The target was replication protein RepA from the TACK group.

Target sequence: MRISVISEIYPGQKALLIGIVVQSLENYIIVDDGTGKARVYSDQASKFRPKTPVLVAGMVRSAEEGMREIEAEAVVDVSGISLKDLSEVRVLMAKVYDIEREMMRRDVR

Starting binder sequence: MKELEKLKEKYKKKIDKATSEEELDKIFEEIFKEFNEVAEKNPELASKALVDFAKLIYYIQEKARKNFKKPPTIAGIRAGIFLIIFLSR

All structures and effects described here were computed, and none was measured in an experiment.

## Round 1: V51H, K55H and I84L

In the binder's third helix, V51 lay against target D85 and E88, while K55 formed a salt bridge with E88 and touched L92. In the fourth helix, I84 met target M1, L16 and A57. With all three changed, predicted binding was far weaker, and the starting design remained the template. The variant had no reliable placement on the target. Losing the salt bridge may have mattered, but the changes were not tested separately.

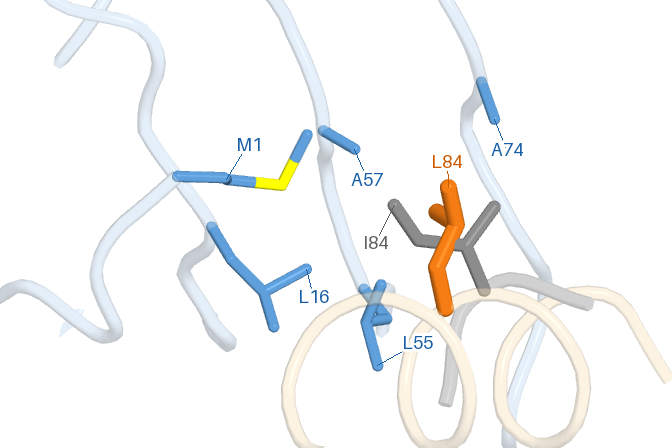
I84L overlaid on the earlier pose near target M1, L16 and A57, with the old side chain gray, the new one orange and target residues blue. The close-ups each come from a single predicted structure, whose polar contacts are dashed; only those that persist from model to model count as bonds in the text.

## Round 2: A46K

Binder A46, in the third helix, had no consistent contact with the target. Lysine was predicted to be advantageous and entered the template. It reached target I81, probably using the hydrocarbon portion of its long side chain, and binder A64 gained contact with target M103.

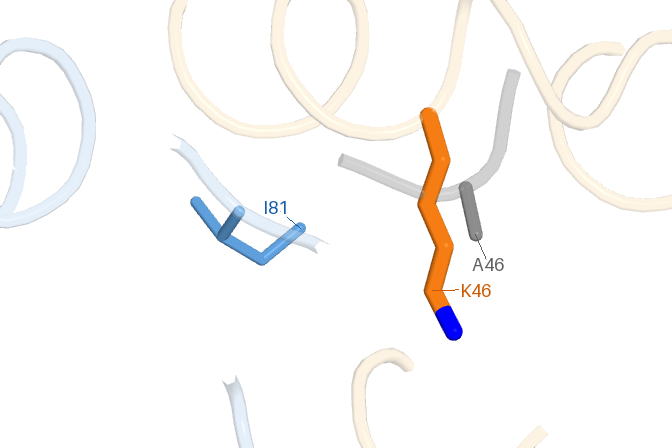
A46K beside target I81.

## Round 3: S47D, L50F and L87F

Binder S47 touched target I81 and hydrogen-bonded to D85 and the backbone of S82. Binder L50 met target I81 and V89, and binder L87 met target V78 and I81. The variant scored far below the template and was discarded. No dependable pose emerged. Aspartate could have repelled target D85, or the aromatic rings could have crowded target I81.

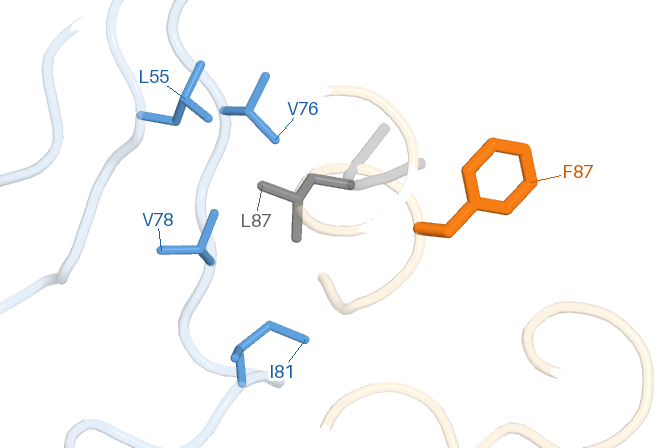
L87F overlaid on the earlier pose near target L55, V76, V78 and I81.

## Round 4: G80I

Binder G80, in the fourth helix, only grazed target M1, L16 and Y97. Isoleucine was predicted to be harmless, with no clear benefit, so the template stood. It rested on target M93, but binder I84 lost target L16, perhaps trading one hydrophobic contact for another.

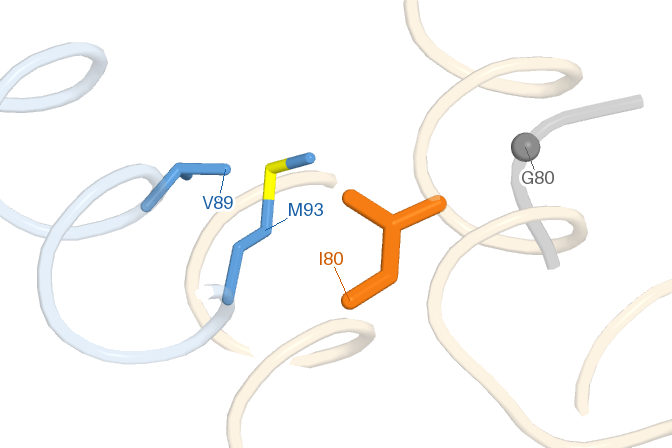
G80I near target V89 and M93, with the old binder overlaid on the new pose.

## Round 5: R65L

Binder R65, in the third helix, lay along target I99 and M103 and made a backbone hydrogen bond with R106. Predicted binding was weaker with leucine, which was not adopted. L65 touched target I99, E102 and M103, and binder S47 and G76 gained interactions with target D85 and E100, respectively. Losing the R106 bond, along with binder A64's contact with M103, may have outweighed those gains in this template.

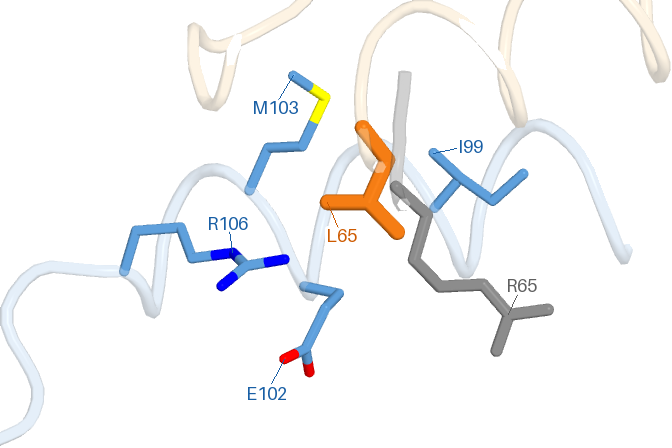
R65L among target I99, E102, M103 and R106.

## Round 6: Y58L

Binder Y58 spread from the third helix across target L92, K95, V96 and I99. The leucine variant scored about level with the template and was set aside. L58 kept only K95 and V96, and binder E62 lost target I99, while binder L83 gained target V89. The aromatic ring therefore seemed dispensable.

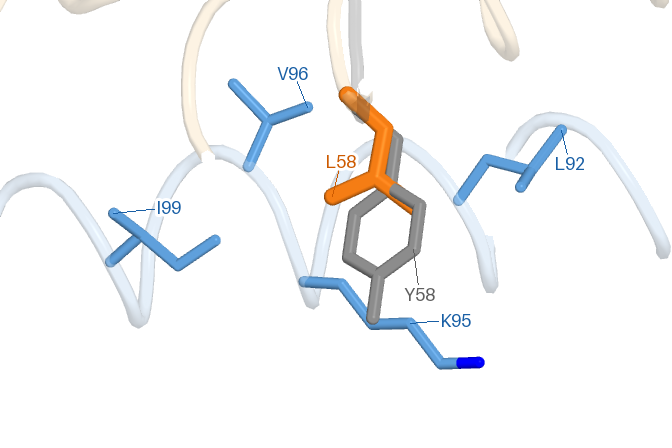
Y58L against target L92, K95, V96 and I99.

## Round 7: K46P

Binder K46, introduced in round 2, rested on target I81. Proline was predicted to be very damaging, and lysine stayed. P46 made no lasting target contact, and binder L87 lost target V78, although binder S47 gained packing against target D85. Alanine had also lacked contact here, so proline's rigid backbone may have done additional harm by disturbing the helix.

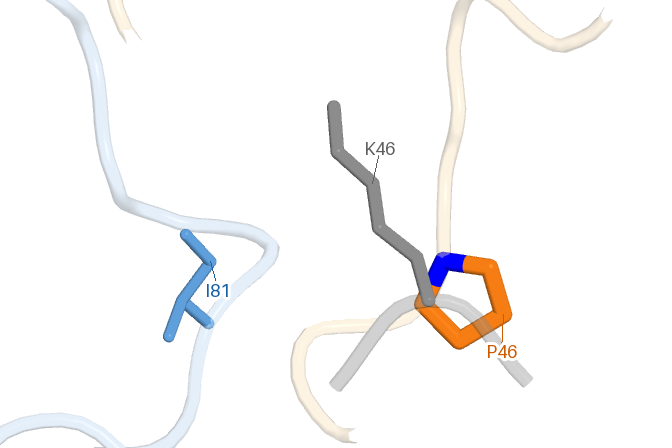
K46P beside target I81.

## Round 8: F68L

Binder F68 sat in the loop after the third helix, just brushing target M103 and R106. Leucine was predicted to be tolerated, leaving the template unchanged. It only skimmed M103, suggesting that this position contributed little with either side chain.

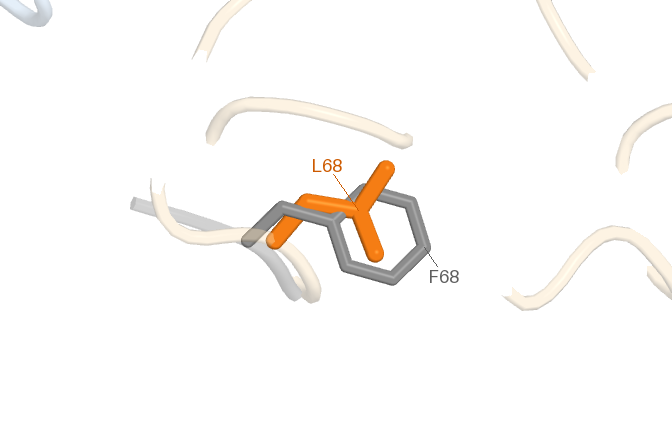
F68L, with no target residue close enough to be drawn.

## Round 9: S47H, Q61V and R65M

Binder S47 bonded to target S82 and D85 and touched I81. Binder Q61 lay on target V96 and I99 and hydrogen-bonded to the V96 backbone, while R65 engaged target I99, M103 and R106. Together the changes were predicted to be severely harmful and were dropped. The binder could not be placed with confidence. Hydrogen bonds at both ends of its third helix were at risk, but no single change could be blamed.

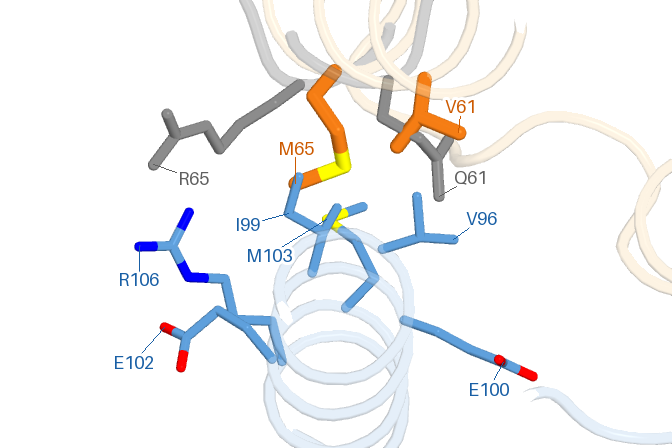
R65M and Q61V near target V96, I99, M103 and R106.

## Round 10: K70S

Binder K70, in the loop, leaned against target D107. Predicted binding was essentially unchanged with serine, and the template kept lysine. S70 hydrogen-bonded to D107, apparently an even exchange at the edge of the interface.

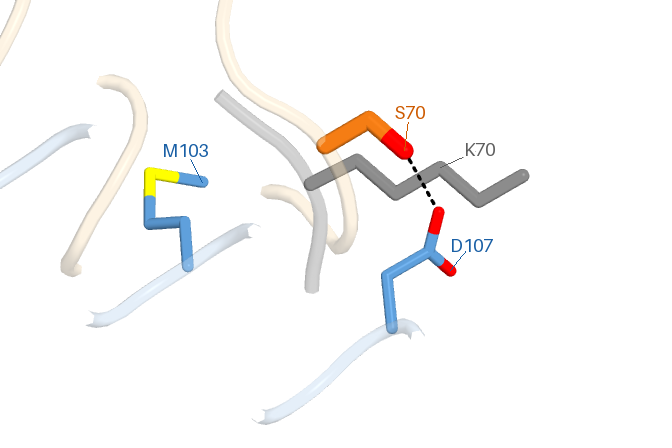
K70S near target M103 and D107.

## Round 11: R65L, G80I and I81V

Binder R65 engaged target I99, M103 and R106, and G80 grazed target M1, L16 and Y97. The binder's own I81, in the fourth helix, had no regular target contact. This combination scored above the template and replaced it.

The pose shifted, with L65 on target I99, E102 and M103, I80 on M93, and V81 on L16. Binder Q61 and the G76 backbone gained hydrogen bonds to target E100, and S47 gained packing against target D85. Binder K46, A54 and Y58 lost target I81, V89 and L92, respectively. Individually, R65L had been predicted to be harmful and G80I neutral, so the benefit probably depended on the combination or on I81V, which was never tried alone.

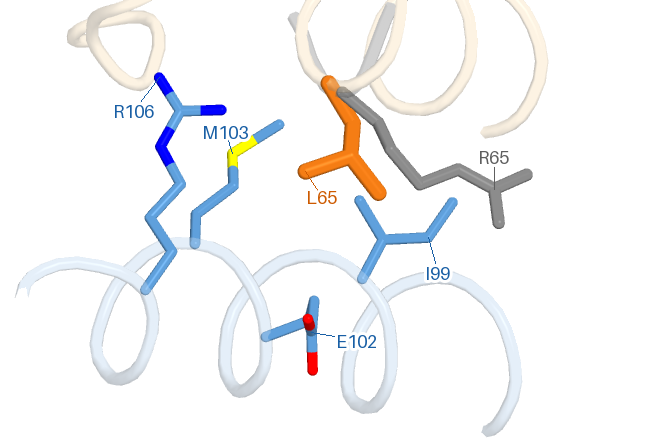
R65L among target I99, E102, M103 and R106.

## Round 12: S47L, K48Q and I85V

Binder S47 touched target I81 and D85 and hydrogen-bonded to S82 and D85. Binder K48 lightly touched target D85, as did binder I85 with target V76. Predicted binding became much weaker, so the template was retained. No trustworthy pose was found. Leucine cannot make serine's side-chain hydrogen bonds, and every variant replacing S47 had lost its pose, although each also carried other changes.

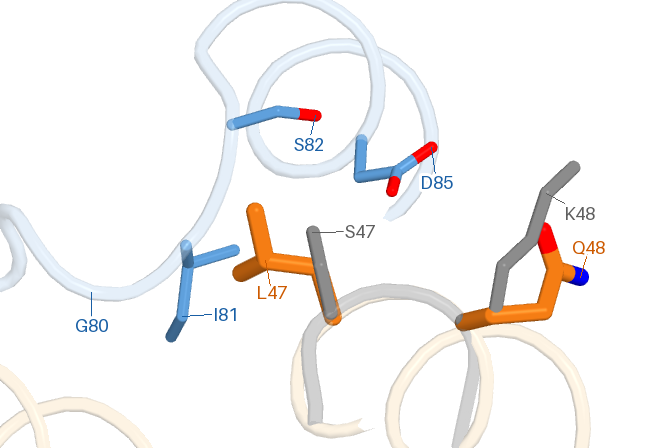
S47L and K48Q overlaid on the earlier pose near target I81, S82 and D85.

## Round 13: L50V

Binder L50, in the third helix, touched target I81 and V89. Valine was predicted to be helpful and joined the template. V50 kept only target I81, which binder I84 now also reached, while binder S47 stopped packing against target D85. The smaller side chain may have let the two helices settle more closely around target I81.

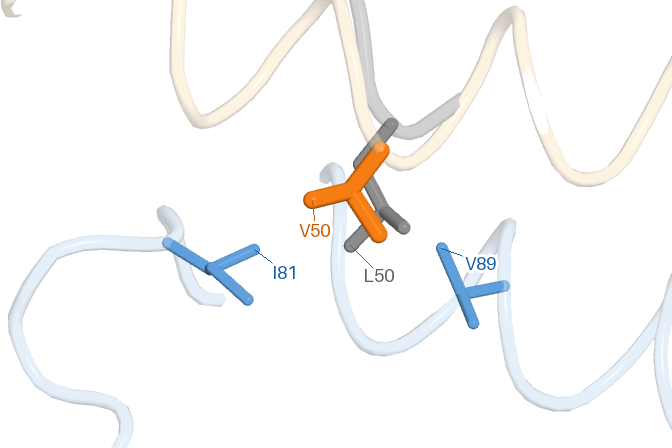
L50V near target I81 and V89.

## Round 14: P71K

Binder P71, in the loop, sat against target M103. Predicted binding was much weaker with lysine, so proline remained. K71 found no stable contact, and binder I85 lost target V76. Proline probably both covered the methionine and stiffened the loop leading to the fourth helix.

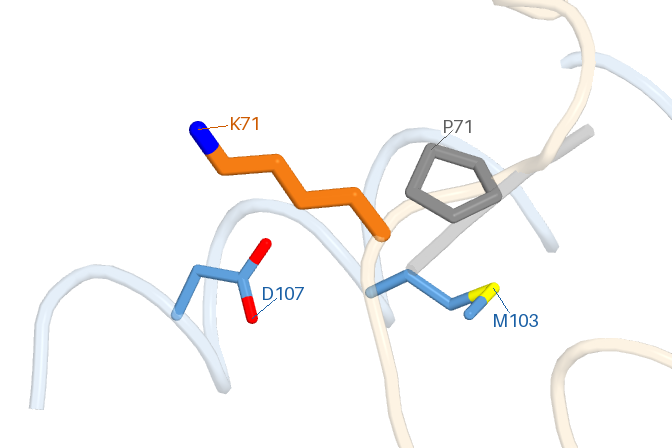
P71K near target M103 and D107.

## Round 15: V50L, I60N and K69P

Binder V50 touched target I81, whereas I60 in the third helix and K69 in the loop had no persistent target contacts. The variant scored below the template and was not kept. L50 regained target V89, P69 reached target R109, and N60 stayed clear. Binder S47 added interactions with target S82 and D85, but binder I84 lost target I81 and the binder's I77 backbone lost its bond to target E100. Reversing round 13 plausibly contributed, though the other changes may have too.

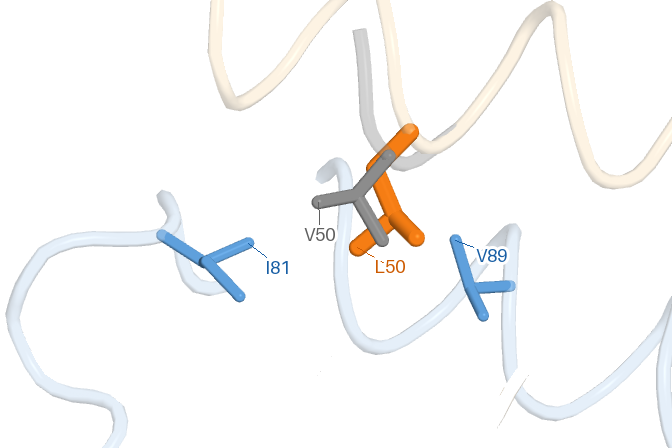
V50L near target I81 and V89.

## Round 16: V50L, K69P and P71K

Binder V50 touched target I81, K69 had no consistent partner, and P71 covered target M103. These changes were predicted to be highly damaging, and the template stood. L50 met target I81 and V89, but neither new loop residue held a contact. Binder K46, A54 and Y58 recovered earlier contacts, while binder I77 and I80 lost target M93 and I77 lost its bond to target E100. P71K was the likeliest cause, given its large effect alone.

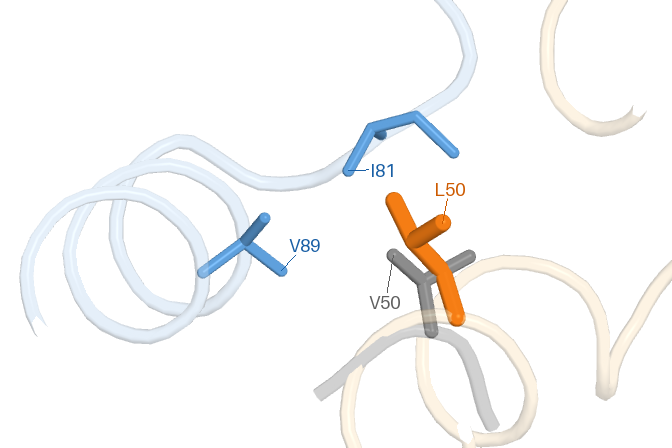
V50L beside target I81 and V89.

## The final design

The best design came from round 13 and carried A46K, L50V, R65L, G80I and I81V. It scored far above the start and had a confidently predicted interface.

Final binder sequence: MKELEKLKEKYKKKIDKATSEEELDKIFEEIFKEFNEVAEKNPELKSKAVVDFAKLIYYIQEKALKNFKKPPTIAGIRAIVFLIIFLSR

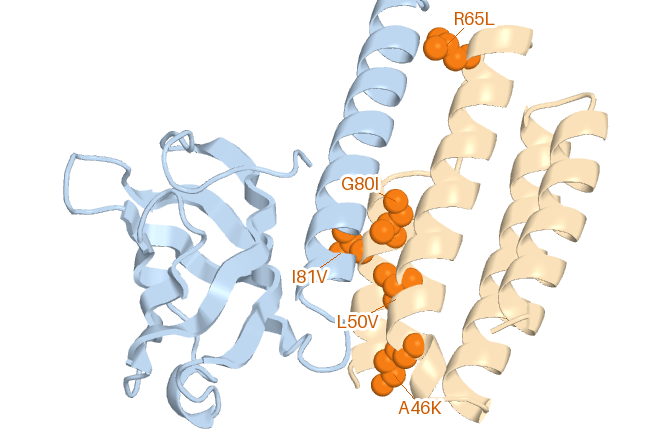
The final complex, with the target pale blue, the binder pale orange and side chains that differ from the start as orange spheres.

## What the predictions favored

The predictions favored mostly hydrophobic coverage of the target's helical surface from D85 to R106. Binder V51, A54, I57, Y58, Q61 and L65 lay along it, with K55 supplying a positive charge opposite target E88. Leucine served about as well as tyrosine at binder position 58, but at 65 it was favored only alongside G80I and I81V.

Aliphatic side chains suited the binder's fourth helix, where I77 and I80 covered target M93, V81 met target L16, and I85 met target V76. The binder's I77 backbone also bonded to target E100. Around target I81, the preferred arrangement was a compact valine at binder position 50, supported by I84. Nearby, the small, polar binder S47 bonded to target S82 and D85. Lysine outscored alanine at binder position 46, although its contact did not persist. In the binder's loop, position 71 favored proline against target M103, while 68 and 70 tolerated the changes tried.

The clearest changes to avoid were K46P and P71K, each predicted to be very harmful alone. Replacing binder S47 or K55 also looked risky, though that evidence came only from combined changes.